# Editing a minibinder against a DUF2271 protein

The target is a DUF2271 domain-containing protein from Flavobacteriales, possibly just one domain of it.

Target sequence: MKTGILSILILTLFGLTNEKTDNSKGFECSIVATKSTYEIGETPEITVAIKNNSGKDIYLIGSLDASEKQWRSPYCYFNIEKPKNDSLPITGRCGNMNSLRKEDFKLVKSGEIFNPYQSIDGYGFFGSYEIGRKENFQNPGKYKITFHYSTKSTKLDDYLGDGSENTELRELFNKMPNIELTSNTIEIEIKK

Starting binder: MEEVKRELERDLEEAFEESKNSEEFFKKAKRVIREIVEENDLSEEEKRYIFSVFYERVFEYLR

Co-folded model of the target and the binder:
Amino acid sequence: MKTGILSILILTLFGLTNEKTDNSKGFECSIVATKSTYEIGETPEITVAIKNNSGKDIYLIGSLDASEKQWRSPYCYFNIEKPKNDSLPITGRCGNMNSLRKEDFKLVKSGEIFNPYQSIDGYGFFGSYEIGRKENFQNPGKYKITFHYSTKSTKLDDYLGDGSENTELRELFNKMPNIELTSNTIEIEIKK
Amino acid sequence: MEEVKRELERDLEEAFEESKNSEEFFKKAKRVIREIVEENDLSEEEKRYIFSVFYERVFEYLR
């Protein structure tokens, strides 16, 4: 009877699972600011926490030189909904994307929190370049801010910068979950 | 590690109690974690753990 049909259905179902396996449910992404009201041109200091609730130890990569521009994976950026649309011109040119290193993969054990902006030395709190641009916060009004983190690219080449892959990088890459996370939305207000 | 964790939690609680607002607390909290890491010869795994504790507590205080 339908042995070929059953095989086709099984392959189709299995193929869909392989192409779009999304591990995002195992992770919680949160942001918080230190206050809700700011002066014109003041920039908010925002802390990012990605909690690993997956039940497995995994690796993640922090913000890399091109991650906020989405020129390089992982994507790691804020979305800022401004009270007035005043898109800023692109002023700087950065062509150098440092080679990916094994140290860029951060182990995140089950239950632990990862901050993609934490420095390699472990005690710096570097904000996003985009959040740090005071030109984004020149108009009085309410701003809605959301953070996004994505490892959806399945190709290590999208992470390498000007480096080349090797066995060690491949092994670490294989321990990185396929996730696309959106944080809570915070609202801040710029007063006159 | 348990002693370092307790020191961190104690110092963060003190920073929270001494601070007038969340902005002042976060400035002190950054100093606290920096000093704990500098005062203890922590491995990379230990640093990862202690920073995970730090962010969890800071988020609890800032919410």

All structures and binding changes here are computed predictions, not measurements.

## 1. E23D/F51I

Problem: What do smaller side chains do in helices 2 and 3?

Solution: With E23D/F51I, the modelled interface deteriorates. Originally, binder Glu23 forms a salt bridge with target Lys35, and binder Phe51 rests against target Gln118 and Gly122. Either replacement might lack the reach, but the variant's placement is too uncertain to tell.

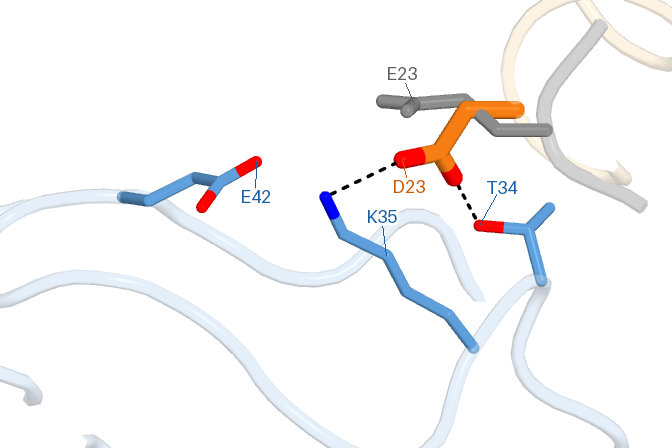
E23D near target Thr34, Lys35 and Glu42, with the old side chain gray, the new one orange and target residues blue. Throughout, dashed lines are the polar contacts of just the one model drawn; the description keeps to bonds found in a majority of the models.

## 2. E23L/E56F

Problem: Can hydrophobic residues replace two binder glutamates?

Solution: E23L/E56F makes the modelled interaction much weaker, with no dependable binding position. Neither replacement can keep the salt bridges to target Lys35 and Lys51, a plausible cause. The starting binder remains the current lead.

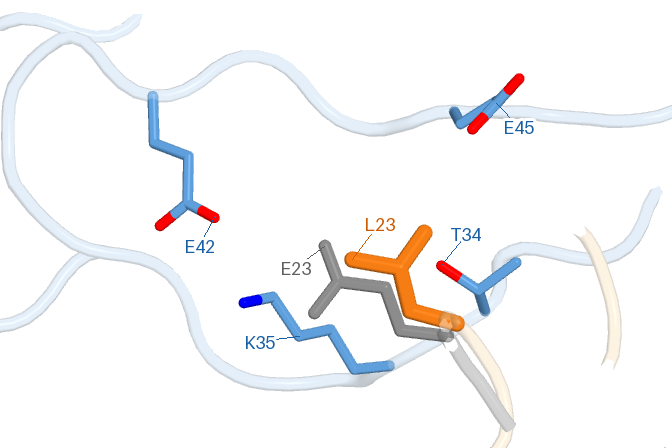
E23L overlaid on the earlier pose, near target Thr34, Lys35, Glu42 and Glu45.

## 3. F26L/F59Y

Problem: How replaceable are these two binder phenylalanines?

Solution: The modelled interface deteriorates sharply under F26L/F59Y. Phe26 touches target Thr34, Glu45 and Phe125, while Phe59 covers strand residues including Val32 and Ala49. Leucine offers less surface and tyrosine adds a hydroxyl to accommodate, but without a trustworthy pose, neither can be singled out.

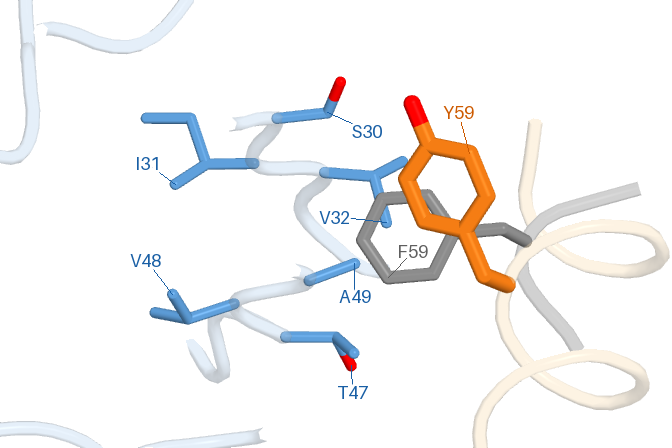
F59Y beside target Ser30 to Val32 and Thr47 to Ala49.

## 4. K30Y

Problem: Does an aromatic ring suit binder position 30?

Solution: K30Y gives a weaker modelled interaction. Lys30 pairs with target Glu45 and lies against target Phe125. The variant cannot be placed reliably, but losing the positive charge probably matters.

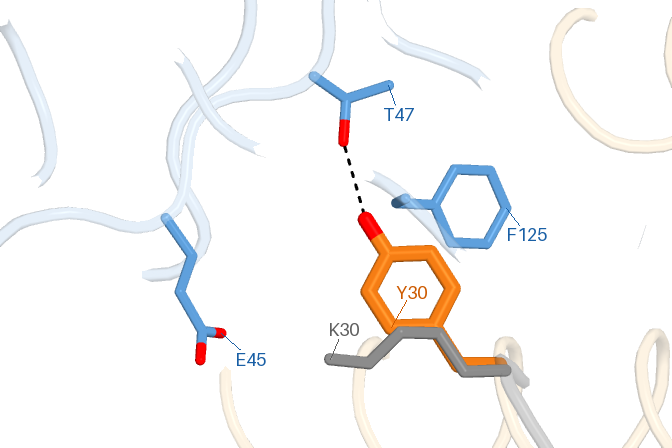
K30Y with target Glu45, Thr47 and Phe125.

## 5. Y49S/F59V

Problem: What happens when helix 3 sheds two rings?

Solution: Y49S/F59V greatly improves the modelled interface and becomes the current lead. Binder position 49 only grazes target Glu112, before and after. Of Phe59's broad patch on the target, Val59 keeps just Val32, while binder Val58 now meets target Thr47. The helix may settle better with less bulk, though neither edit is tested alone.

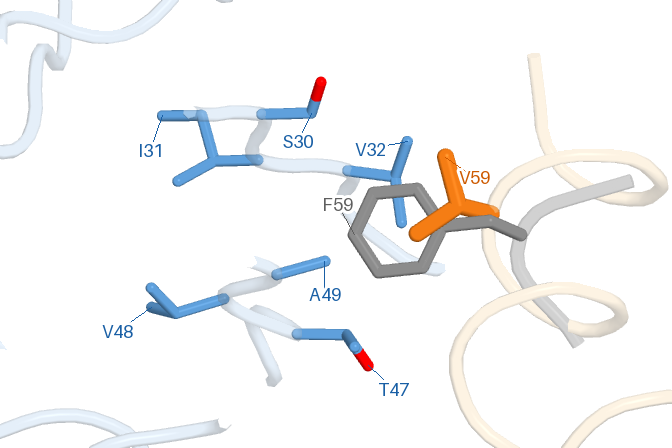
F59V facing target Ser30 to Val32 and Thr47 to Ala49.

## 6. E23P

Problem: How does proline fare in helix 2?

Solution: The modelled interaction becomes far weaker with E23P, and the pose is uncertain. Proline cannot form binder Glu23's salt bridge to target Lys35, and its ring may also distort the local backbone.

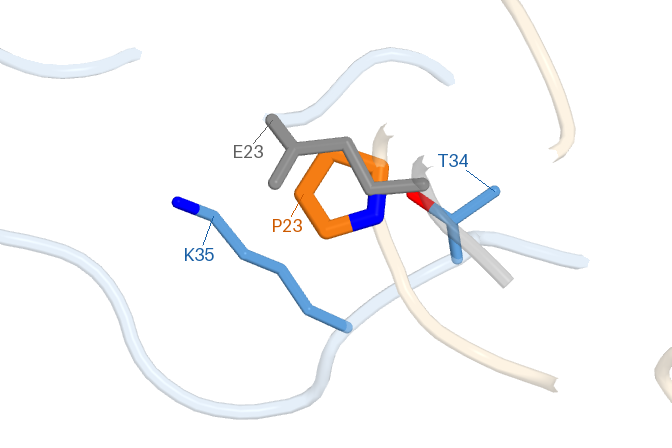
E23P next to target Thr34 and Lys35.

## 7. E23P/F26L

Problem: Does a second edit in helix 2 alter the response to proline?

Solution: Under E23P/F26L, the modelled interface again deteriorates severely, leaving no reliable pose. The binder gives up its charge partner for target Lys35 and its ring beside target Thr34. Since proline alone causes a large drop, this reveals little about leucine.

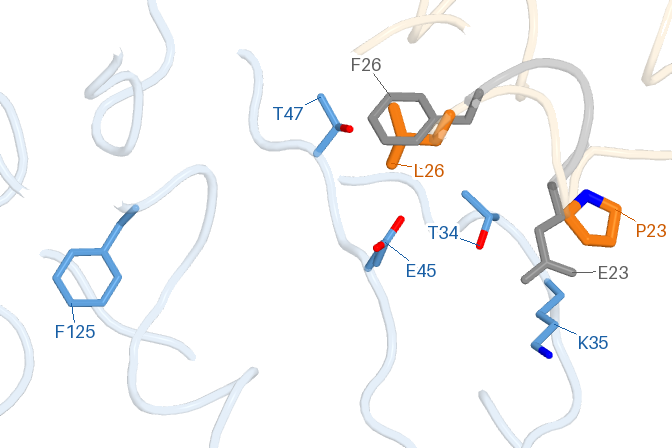
F26L and E23P among target Thr34, Lys35, Glu45, Thr47 and Phe125.

## 8. F26L

Problem: What does this leucine do by itself?

Solution: F26L weakens the modelled interaction. Binder Leu26 still touches target Thr34 and Glu45 but falls short of Phe125, and binder Val58 parts from target Thr47. The larger, flatter ring seems to fill this space better.

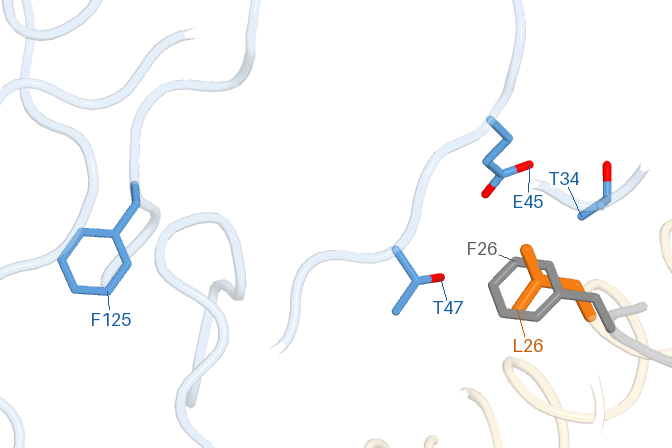
F26L with target Thr34, Glu45, Thr47 and Phe125.

## 9. S49R/S52T

Problem: Can two serines in helix 3 grow?

Solution: S49R/S52T causes a large deterioration in the modelled interface. Binder Ser49 is peripheral, whereas Ser52 sits against target Glu112 and hydrogen-bonds to the backbone of Ile113. Threonine's methyl or arginine's bulk could crowd this strand, but no credible pose shows which.

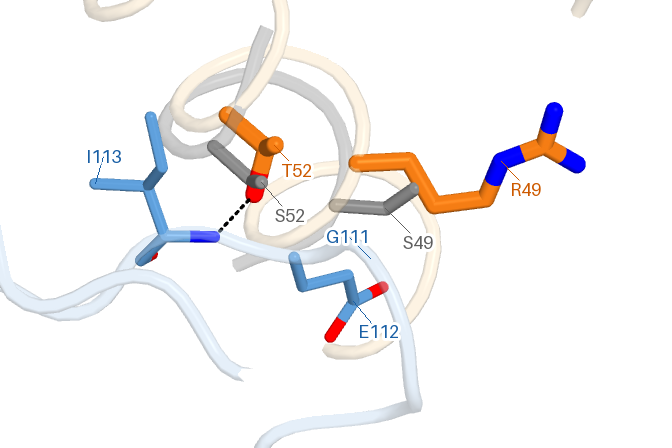
S52T and S49R along target Gly111, Glu112 and Ile113.

## 10. Y55F

Problem: Does the hydroxyl of binder Tyr55 matter?

Solution: Y55F leaves the modelled interaction much weaker. The ring stays against target Thr47, Ile113, Asn115 and Gln118, but the hydrogen bonds to Asn115 and Gln118 vanish, and binder Val58 leaves target Thr47. New contacts with target Gly122, Tyr123 and Phe125 do not compensate, suggesting that the hydroxyl anchors helix 3.

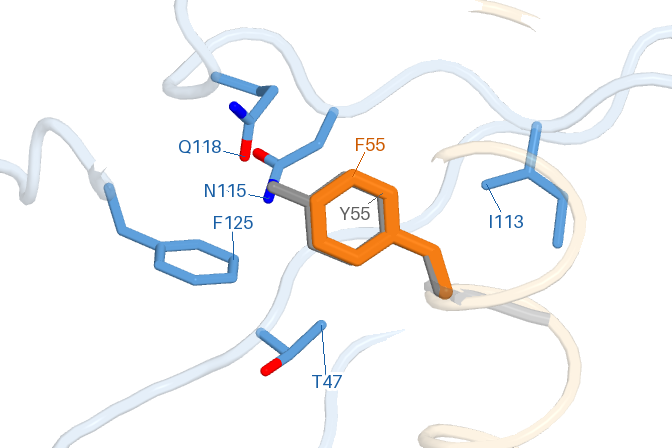
Y55F amid target Thr47, Ile113, Asn115, Gln118 and Phe125.

## 11. S22G

Problem: What if binder position 22 loses its side chain?

Solution: With S22G, the modelled interface improves substantially, making this the current lead. Serine and glycine both merely brush target Thr34, but binder Leu62 now reaches that residue. Glycine's small size or flexibility may allow a closer fit, though the local contacts do not explain so large a gain.

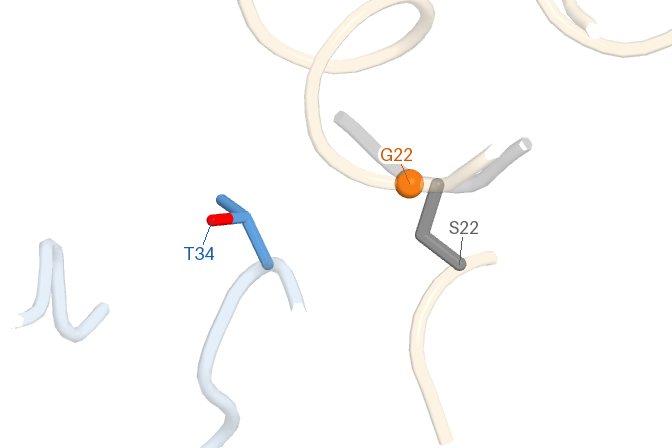
S22G beside target Thr34.

## 12. K47P

Problem: How does helix 3 respond to proline?

Solution: K47P sharply weakens the modelled interaction. Binder Lys47 lies against target Ile120 in the current lead. Proline probably sacrifices that contact and disturbs the helix, though the new pose is unreliable.

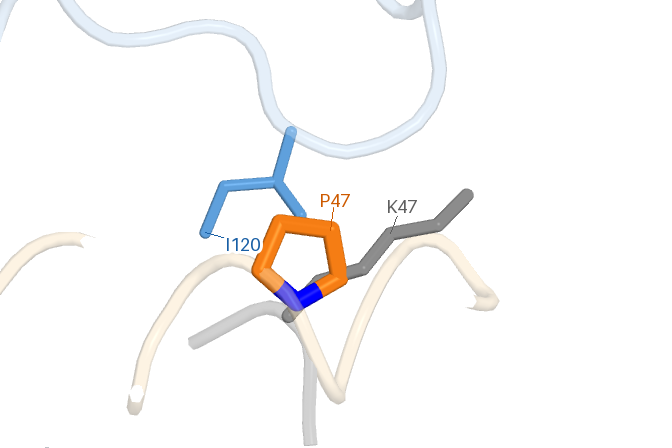
K47P overlaid on the earlier pose, beside target Ile120.

## 13. R48H/F51Y

Problem: What do histidine and tyrosine bring to helix 3?

Solution: R48H/F51Y leaves the modelled interface about level, so the current lead stays. Binder Arg48 touches target Leu107 and Lys109 and forms a salt bridge with Glu112, whereas His48 meets Ile120 instead. Losing the bridge may be offset by escaping repulsion from Lys109. Binder Tyr51 touches target Gln118 just as phenylalanine does.

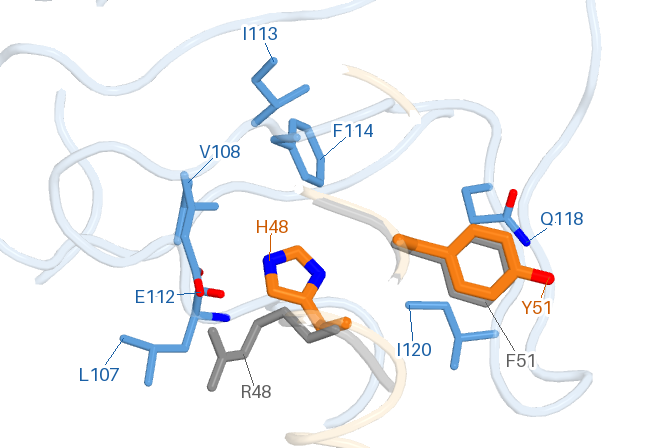
R48H and F51Y near target Leu107, Glu112, Ile113, Gln118 and Ile120.

## 14. E23K/S49N

Problem: What follows from a charge reversal plus a new amide?

Solution: The modelled interaction is much weaker with E23K/S49N. Binder Lys23 gains a salt bridge to target Glu42, but faces the like charge of Lys35 and lacks Glu23's backbone hydrogen bond to Thr34. Binder Lys30 also loses its bridge to target Glu45. These losses apparently outweigh the gains, which include binder Asn49 hydrogen-bonding to target Glu112.

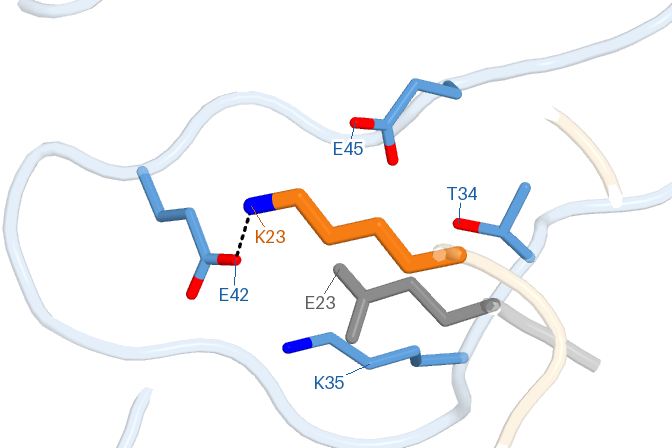
E23K with target Thr34, Lys35, Glu42 and Glu45.

## 15. F26Q/L62M

Problem: Do flexible side chains suit these two binder positions?

Solution: F26Q/L62M makes the modelled interface deteriorate steeply. In the current lead, Phe26 and Leu62 both touch target Thr34, also reaching Glu45 and Val32 respectively. More flexible replacements may hold this patch poorly, but their placement is uncertain.

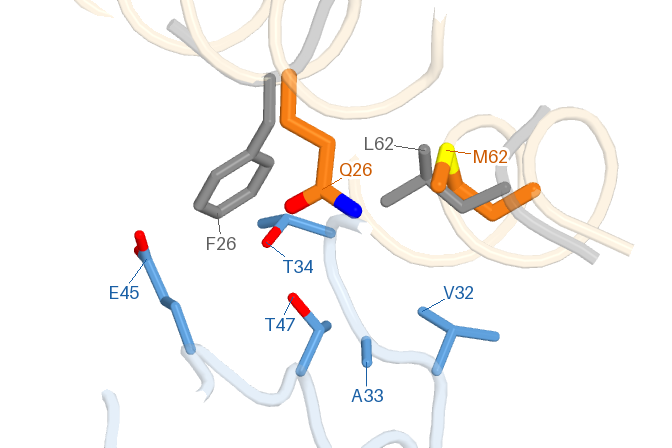
F26Q and L62M near target Val32, Ala33, Thr34, Glu45 and Thr47.

## 16. F26T/F51K

Problem: Can polar residues stand in for two binder rings?

Solution: A far weaker modelled interaction follows F26T/F51K. Binder Thr26 keeps target Thr34 but loses Glu45, and binder Lys51 only skims target Gln118. Binder Lys47 and Tyr55 lose target Ile120 and Thr47 respectively. Despite binder Lys30 reaching target Phe125, the fit appears looser.

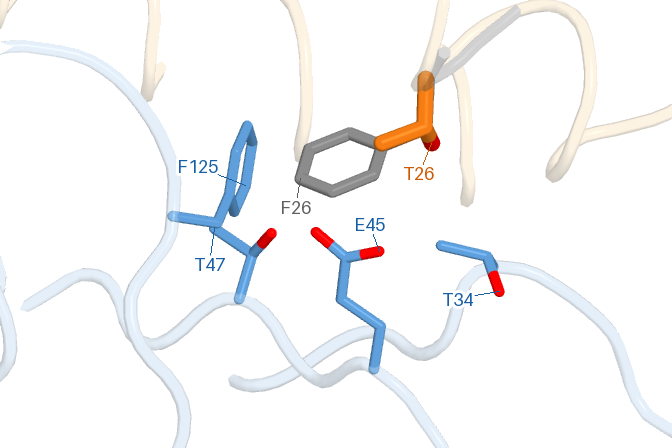
F26T with target Thr34, Glu45, Thr47 and Phe125.

## 17. E23W

Problem: Is a large ring useful at binder position 23?

Solution: With E23W, the modelled interface deteriorates greatly. Tryptophan keeps the backbone hydrogen bond to target Thr34 and still lies against Lys35, but cannot form the salt bridge. That points to the charge as a key contribution from glutamate.

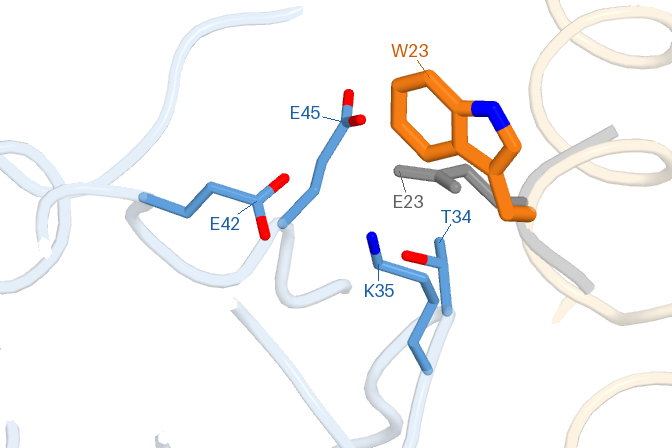
E23W near target Thr34, Lys35, Glu42 and Glu45.

## 18. K47G/R63E

Problem: What do a helical glycine and an acidic C-terminus do?

Solution: K47G/R63E weakens the modelled interaction considerably, with no well-defined pose. Binder Arg63 hardly reaches target Val32, so losing Lys47's contact with target Ile120, or loosening helix 3, seems the likelier cause. The edits are not separated, however.

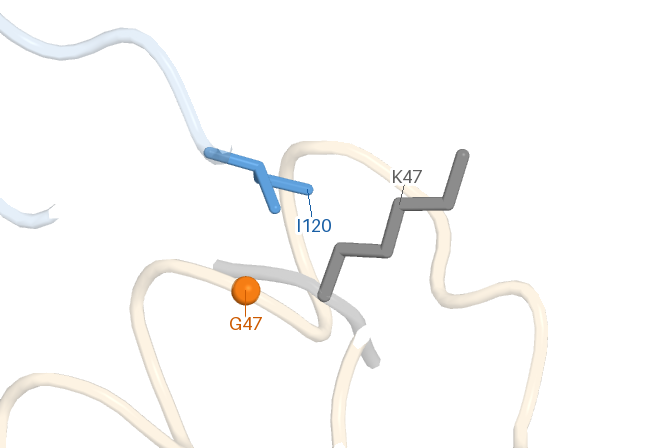
K47G beside target Ile120.

## What this target wants

The best design comes from step 11 and carries S22G/Y49S/F59V. Its modelled interface is confidently placed and much improved over the start.

Final binder: MEEVKRELERDLEEAFEESKNGEEFFKKAKRVIREIVEENDLSEEEKRSIFSVFYERVVEYLR

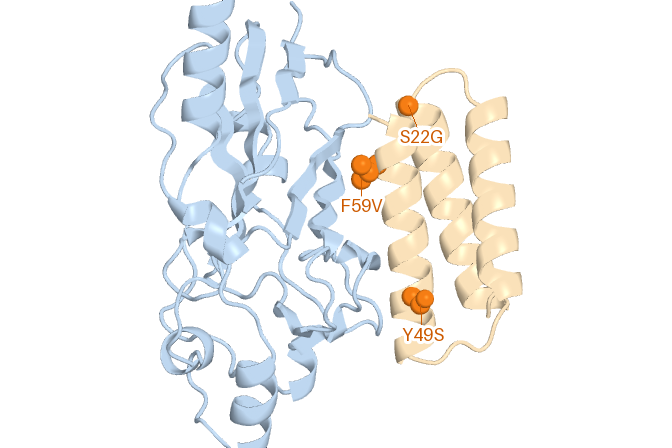
The final complex, with the target pale blue, the binder pale orange and side chains that differ from the start as orange spheres.

On the binder's helix 2, the predictions favor glycine at 22, glutamate at 23 for target Lys35, phenylalanine at 26 against target Thr34 and Glu45, and lysine at 30 to pair with that same Glu45.

On helix 3, they favor Tyr55, whose hydroxyl bonds to target Asn115 and Gln118. Small residues at 49 and 59 are favored as a pair, with binder Val58, Val59 and Leu62 covering target Thr47, Val32 and Thr34. Binder Lys47, Ser52 and Glu56 look worth keeping for target Ile120, Ile113 and Lys51, although that evidence comes from paired edits or proline. Positions 48 and 51 tolerate histidine and tyrosine together.

The predictions disfavor proline at 23 or 47, removing or reversing the charge at 23, shrinking the ring at 26, and giving up Tyr55's hydrogen bonds, even when new contacts appear elsewhere.